# Designing a minibinder against a methyl-accepting chemotaxis protein

The target is a methyl-accepting chemotaxis protein from Methanocella.

Target sequence: MPAALTQESRSVIDGTTPKGVMRDLKAAIRHYGRDASRPITPEERRRLELRLHKMLVWVGVLTPFEFELGGRVVPLHDMVWDLLAKDCLTDEEKEYVRKLINKLQKHENFDEEVLHNSQLTVAEADVIFREASGLLRAILSLKSLVGRKDTCALKTRTSQRRLEEAKYWLGFLKQIT

Starting binder sequence: MTKEEKRRAKRFLRAMRKFRRQLEKTLYRVSKYSPEFKPLSRRLLIIISDLQSDIFDYIEENQ

In silico complex, binder last:
């Protein structure tokens, strides 16, 4: 089941469609014009699937500005950047980031299943592809954050070194006086 | 596309990625301090993202 674009009701679609999803669909329809409603060919599908996993495609891709998690539209781009702007993360914050990565990965896996298995128009395939690639971009950024060396630990070590140096010199001065 | 041209194009994409990362960081700060510029900031990011995608597509088509 596509996360973003099925005709069938999901909690996202029932009462409101996320503004980001509707904006992306409208933009795709505008971009493709009359071709937007054409079903994609098997070759086009295969090319999108291959392109999704090429490292270079992610260079130009943005984390989605909005995304639905747990039935709520969240400002995912801002959330990721708020975390990236921190000097260091607590263990609790790292666990939060790991949980966020898992939720995004489930959505991205679902989008890949839709891209592989579902009947899609050109516009729908474009929206699914951009969502999947944007989620992969977010996941990549968050994984780099979890793996990043702790800048707070570096600052702490530097301060500890300065303190130990001072203690050394004070001890030396006491000995010679 | 020649081997040298491909090499230069990949260098350009790498430079654009570094530029966009700095631009995103700056626009994040601008958006937090001056929220009225958030729509413009998002527009700029989309334009740069589209340009990077176009360059990548050009390279892929001219392997």
């Amino acid at each position: 089941m596509p996360a973003a674009l099925t005709q069938e009701s999901r909690s996202v679609i029932d009462g409101t469609t996320p503004k980001g999803v509707m904006r992306d669909l409208k933009a795709a329809i505008r971009h493709y014009g009359r071709d937007a409603s054409r079903p994609i060919t098997p070759e086009e599908r295969r090319r999108l699937e291959l392109r999704l996993h090429k490292m270079l495609v992610w260079v130009g891709v943005l984390t989605p500005f909005e995304f639905e998690l747990g039935g709520r539209v969240v400002p995912l781009h801002d959330m990721v950047w708020d975390l990236l702007a921190k000097d260091c993360l607590t263990d609790e914050e790292k666990e939060y980031v790991r949980k966020l990565i898992n939720k995004l990965q489930k959505h991205e896996n679902f989008d890949e299943e839709v891209l592989h298995n579902s009947q899609l128009t050109v516009a729908e395939a474009d929206v699914i592809f951009r969502e999947a690639s944007g989620l992969l971009r977010a996941i990549l950024s968050l994984k780099s954050l979890v793996g990043r060396k702790d800048t707070c630990a570096l600052k702490t070590r530097t301060s500890q070194r300065r303190l130990e140096e001072a203690k050394y010199w004070l001890g030396f001065l006491k000995q010679i006086t | 596309m020649t081997k040298e041209e491909k090499r230069r194009a990949k260098r350009f994409l790498r430079a654009m990625r570094k530029f966009r990362r700095q631009l995103e960081k700056t626009l994040y700060r601008v958006s937090k301090y001056s929220p009225e510029f958030k729509p413009l900031s998002r527009r700029l990011l989309i334009i740069i993202s589209d340009l990077q995608s176009d360059i990548f597509d050009y390279i892929e088509e001219n392997q």

All structures and binding effects here are computed predictions, with no experimental measurements behind them.

## Leu13Val and Glu24Tyr

With Leu13Val and Glu24Tyr, the binder is predicted to bind worse than the starting design, which remains the parent. Both sit on helix 1. Val13 touches target Trp58, while Tyr24 trades glutamate's hydrogen bond to target His77 for one to the target Gly60 backbone. The binder shifts and its Arg20 loses its own bond to Gly60, so tyrosine may merely displace a useful interaction.

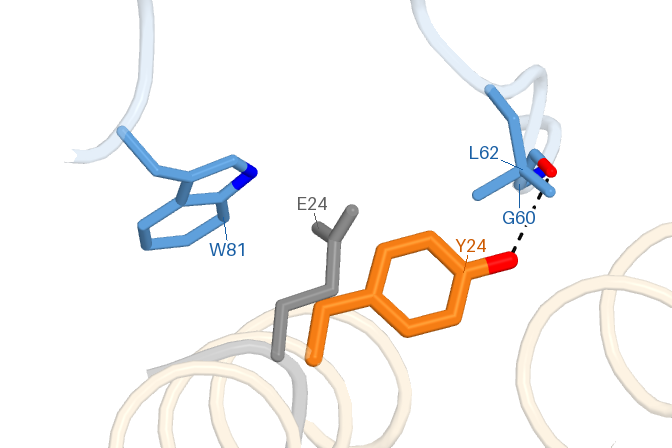
Glu24Tyr near target Gly60, Leu62 and Trp81, with the old binder overlaid on the new pose (old side chain gray, new orange, target residues blue). Dashes in these pictures mark polar contacts in a single prediction; a bond that most other predictions lack is treated as absent in the text.

## Arg20Asp and Glu24Leu

Arg20Asp with Glu24Leu is predicted to impair binding severely, and the parent stays. No reliable placement emerges for this variant. Arg20 had hydrogen-bonded to the backbone of target Gly60 and Val61, and Glu24 to target His77. Aspartate and leucine side chains probably cannot replace those bonds.

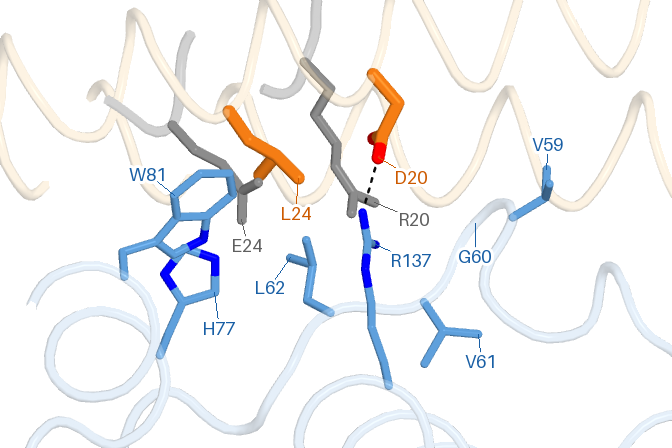
Arg20Asp and Glu24Leu with target Gly60, Val61, His77 and Trp81.

## Lys25Asn and Tyr28Leu

The Lys25Asn, Tyr28Leu variant underperforms in silico and is dropped. Asn25 loses lysine's contact with target Trp81. Leu28 still meets that ring but lacks tyrosine's hydroxyl for bonding to target Asp82. The binder also moves, breaking salt bridges to target Asp78 and Asp82, which the added greasy contacts apparently fail to offset.

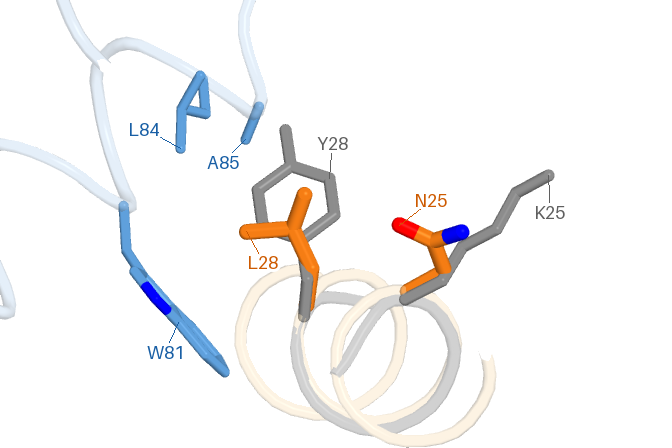
Lys25Asn and Tyr28Leu by target Trp81, Leu84 and Ala85, with the old binder overlaid on the new pose.

## Arg42Gly and Ser53Phe

On helix 2, Arg42Gly and Ser53Phe make binding far less likely, by the model, so neither is kept. Arg42 had rested on target Phe65 and paired with target Glu66, while Ser53 only grazed the target. The variant's position is uncertain; glycine may weaken the helix, or the rigid phenyl ring may not fit.

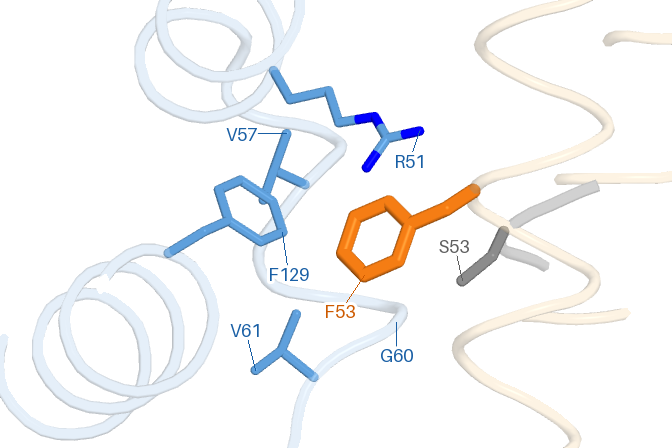
Ser53Phe among target Arg51, Gly60, Val61 and Phe129.

## Ser49Trp and Phe56Val

Ser49Trp plus Phe56Val is predicted to bind much worse, leaving the parent in place. No convincing complex forms. Ser49 had hydrogen-bonded to the target Gly60 backbone, where tryptophan may be too bulky. Phe56 had little contact, though its replacement could also contribute.

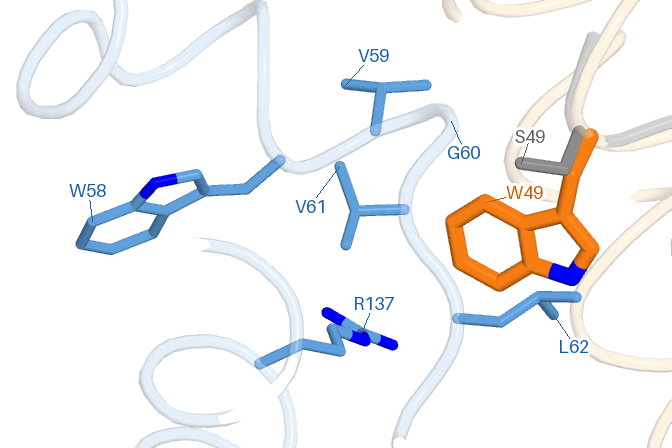
Ser49Trp beside target Gly60, Val61 and Leu62, with the variant overlaid on the earlier pose.

## Arg17Lys and Ile48Gly

Predicted binding hardly changes with Arg17Lys and Ile48Gly, which are not adopted. Lys17 sits more firmly on target Val59 than arginine did, and binder Glu24 gains a salt bridge to target Arg137. Position 48 has no lasting target contact either way.

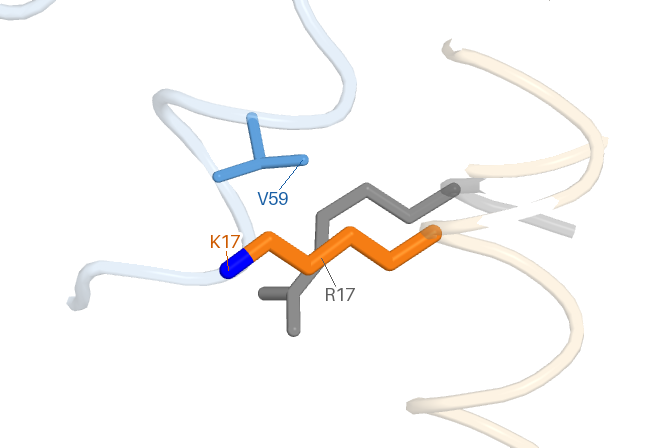
Arg17Lys next to target Val59.

## Arg20Gln and Arg42His

With Arg20Gln and Arg42His, the modelled interface improves, and this variant becomes the parent. Gln20 keeps the hydrogen bond to target Gly60, though not to Val61, and removes a positive charge near target Arg137, plausibly easing repulsion. His42 stays on target Phe65 but gives up the salt bridge to Glu66. The binder shifts, bringing its Arg14 and Arg17 against target Trp58. Neither mutation can be credited alone.

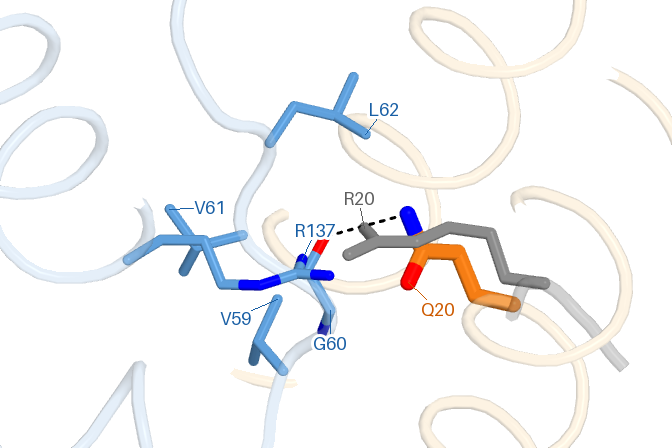
Arg20Gln with target Gly60, Val61 and Arg137.

## Arg21His and His42Arg

Arg21His with the reversion His42Arg roughly matches the parent in silico and is set aside. His21 settles onto target Trp81, and Arg42 forms salt bridges with target Glu66 and Asp78. However, the pose changes and binder Lys10 and Arg14 leave target Trp58, so gains and losses may cancel.

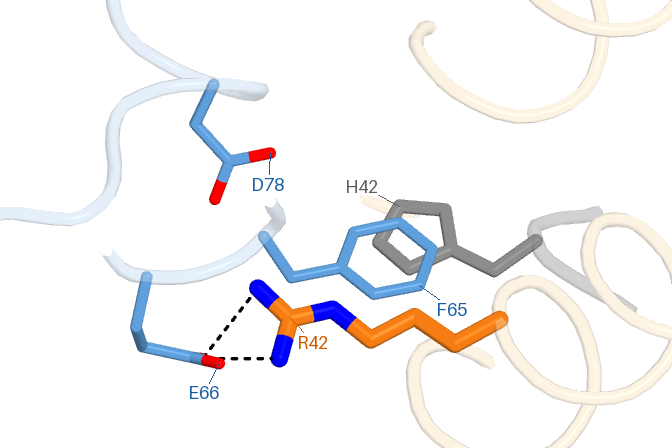
His42Arg with target Phe65, Glu66 and Asp78.

## Ser53Met and Glu61Asp

Together, Ser53Met and Glu61Asp are predicted to improve binding, and both carry forward. Where serine barely reached the target, the longer, flexible Met53 lies against target Met55. Asp61 forms salt bridges with target Arg47 and Arg51, whereas glutamate had no stable partner. Hydrophobic contact, charge pairing or both could explain the gain.

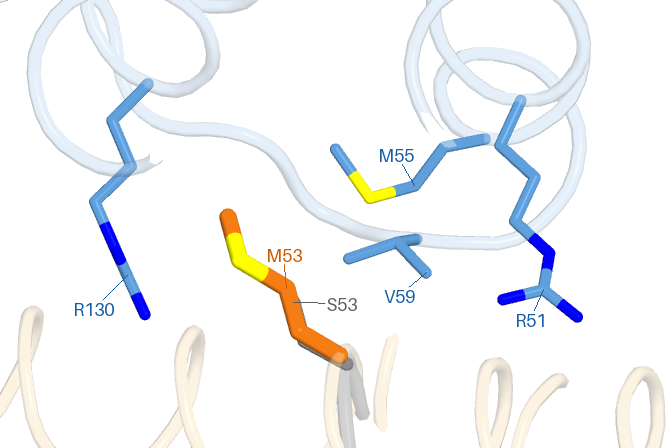
Ser53Met among target Arg51, Met55, Val59 and Arg130.

## Arg17Ala and Ile46Thr

The Arg17Ala, Ile46Thr variant outperforms the parent in silico and replaces it. Ala17 gives up hydrogen bonds to the backbone of target Leu56 and Val57, and Thr46 only brushes target Phe65, where isoleucine had packed. Binder Lys32 regains its salt bridge to target Asp82, but the contacts do not readily explain the improvement.

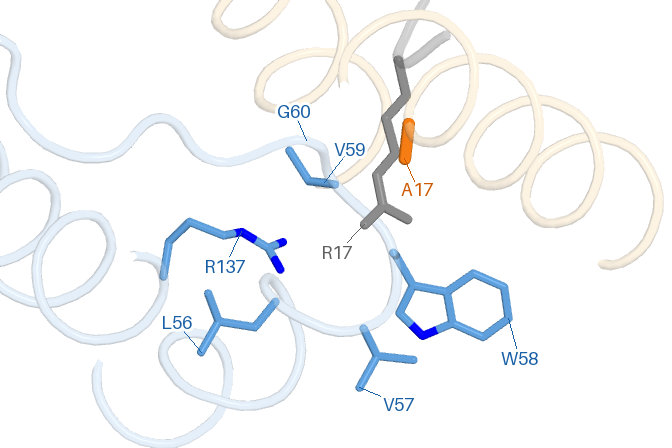
Arg17Ala beside target Leu56 through Gly60 and Arg137.

## Arg14Trp and Lys25Ile

After Arg14Trp and Lys25Ile, the modelled interface deteriorates sharply, and the parent stands. Trp14 loses arginine's contact with target Trp58, while Ile25 still touches target Trp81. Binder Met53 and Glu60 also lose some packing. A larger hydrophobic side chain does not guarantee more contact.

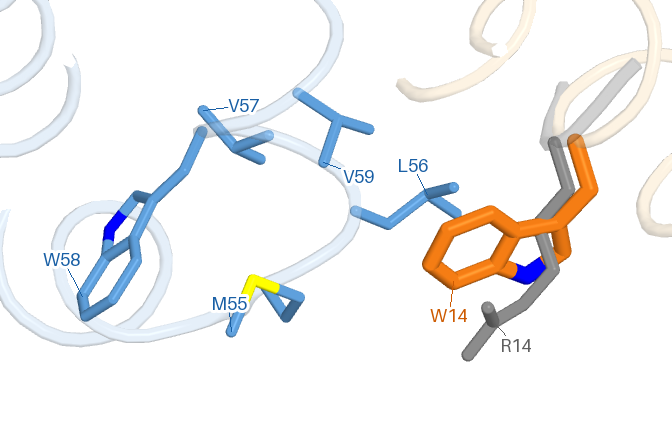
Arg14Trp near target Met55 through Val59.

## Phe37Arg and Leu45Tyr

Phe37Arg with Leu45Tyr is far less likely to bind, by the model, and is discarded. Position 37 stays off the interface. Leu45 had fitted against target Leu62 and Phe65, whereas Tyr45 lies along target Gly60 through Leu62. The larger ring may drive the accompanying shift, which costs binder Tyr28, Ser49 and Gln52 some packing.

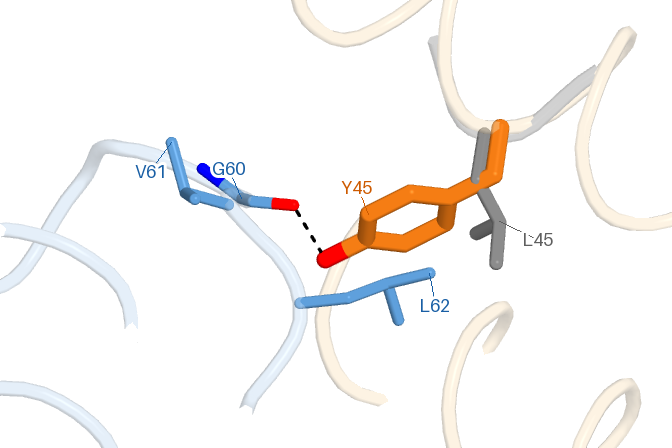
Leu45Tyr by target Gly60, Val61 and Leu62, with the old binder overlaid on the new pose.

## Tyr28Arg and Asp61Gln

Tyr28Arg and Asp61Gln are predicted to impair binding and go no further. Arg28 still contacts target Trp81 and replaces tyrosine's hydrogen bond to target Asp82 with a salt bridge. Neutral Gln61 loses the pairing with target Arg47 and Arg51, a plausible cause, although losing the aromatic ring may also matter.

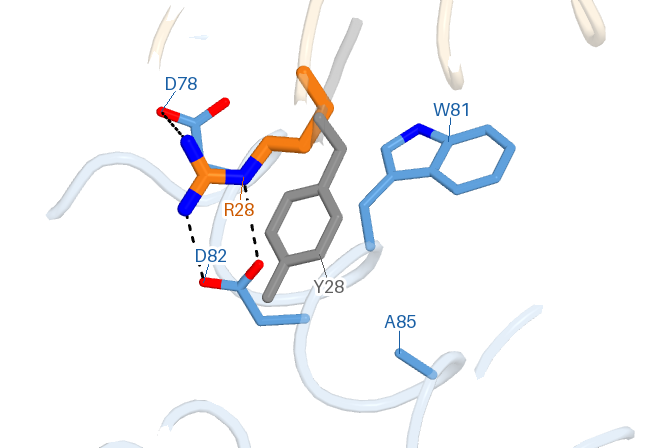
Tyr28Arg with target Asp78, Trp81, Asp82 and Ala85.

## Arg21Lys and Arg29Gln

Arg21Lys and Arg29Gln leave predicted binding about level, so the parent is retained. Position 21 no longer holds a positive charge close to target Arg137, and position 29 remains out of contact. Any relief may be offset by binder Lys32 losing its salt bridge to target Asp82.

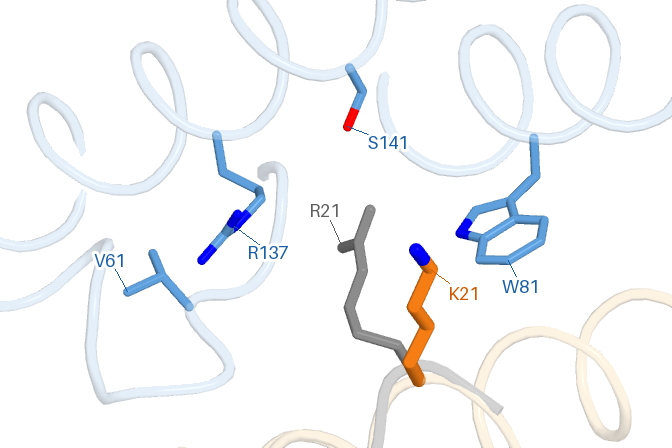
Arg21Lys near target Val61, Trp81, Arg137 and Ser141.

## Gln20Val and Phe37Met

The variant carrying Gln20Val and Phe37Met underperforms badly in silico and is not kept. Val20 still touches target Gly60, but its side chain cannot hydrogen-bond to that backbone. Along with the Asp20 variant, this suggests that position 20 needs a donor. Met37, like phenylalanine, makes no steady contact, though it could affect the binder's fold.

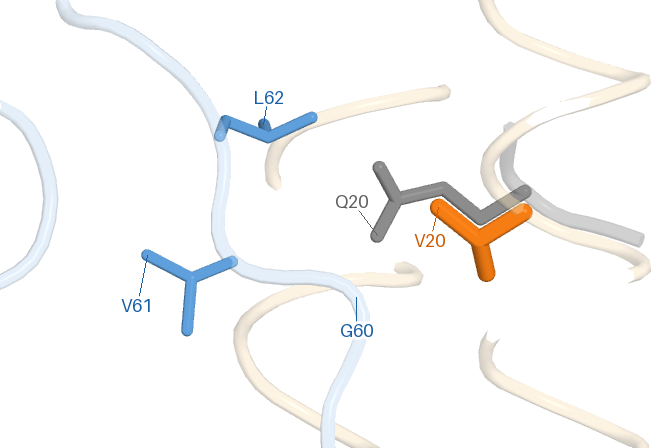
Gln20Val beside target Gly60, Val61 and Leu62.

## Phe56Tyr and Asp57Ala

With Phe56Tyr and Asp57Ala, binding is about as likely as before, by the model, and the parent stays. Tyr56 preserves most of phenylalanine's packing, including target Met55, Trp58 and Val59. Ala57 loses the salt bridge to target Arg51, while binder Met53 trades target Val61 for Phe129 and Arg130, perhaps compensating.

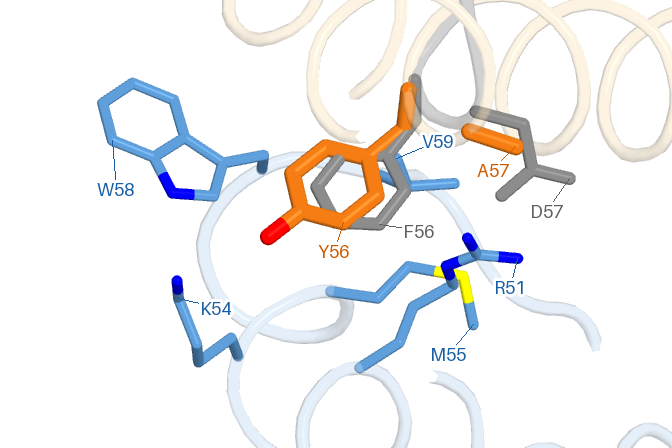
Phe56Tyr and Asp57Ala with target Arg51, Lys54, Met55, Trp58 and Val59.

## The final design and what the target wants

The best design carries Arg17Ala, Arg20Gln, Arg42His, Ile46Thr, Ser53Met and Glu61Asp. It is predicted to bind far better than the start, with a confidently modelled interface.

Final binder sequence: MTKEEKRRAKRFLRAMAKFQRQLEKTLYRVSKYSPEFKPLSHRLLTIISDLQMDIFDYIEDNQ

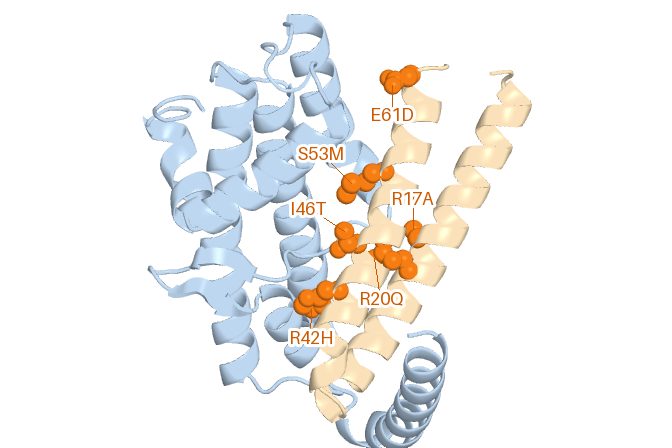
The final complex, with the target pale blue, the binder pale orange and side chains that differ from the start as orange spheres.

Because mutations came in pairs, preferences at single positions are inferences. The predictions favor hydrogen-bonding side chains around the target's Gly60 loop, supplied by binder Gln20, Ser49 and Gln52. Hydrophobic packing flanks them: binder Leu45 meets target Leu62 and Phe65, while flexible Met53 and an aromatic residue at binder position 56 cover target Met55.

Near target Trp81, the predictions favor binder Glu24 and Tyr28, which combine packing with hydrogen bonds. They also favor complementary charges, with binder Lys32 and Lys38 facing target Asp82 and Asp78, and binder Glu60 and Asp61 facing target Lys54, Arg47 and Arg51.

The modelled results argue against removing the donor at binder position 20, placing glycine at 42, or putting bulky aromatics at 14, 45, 49 or 53.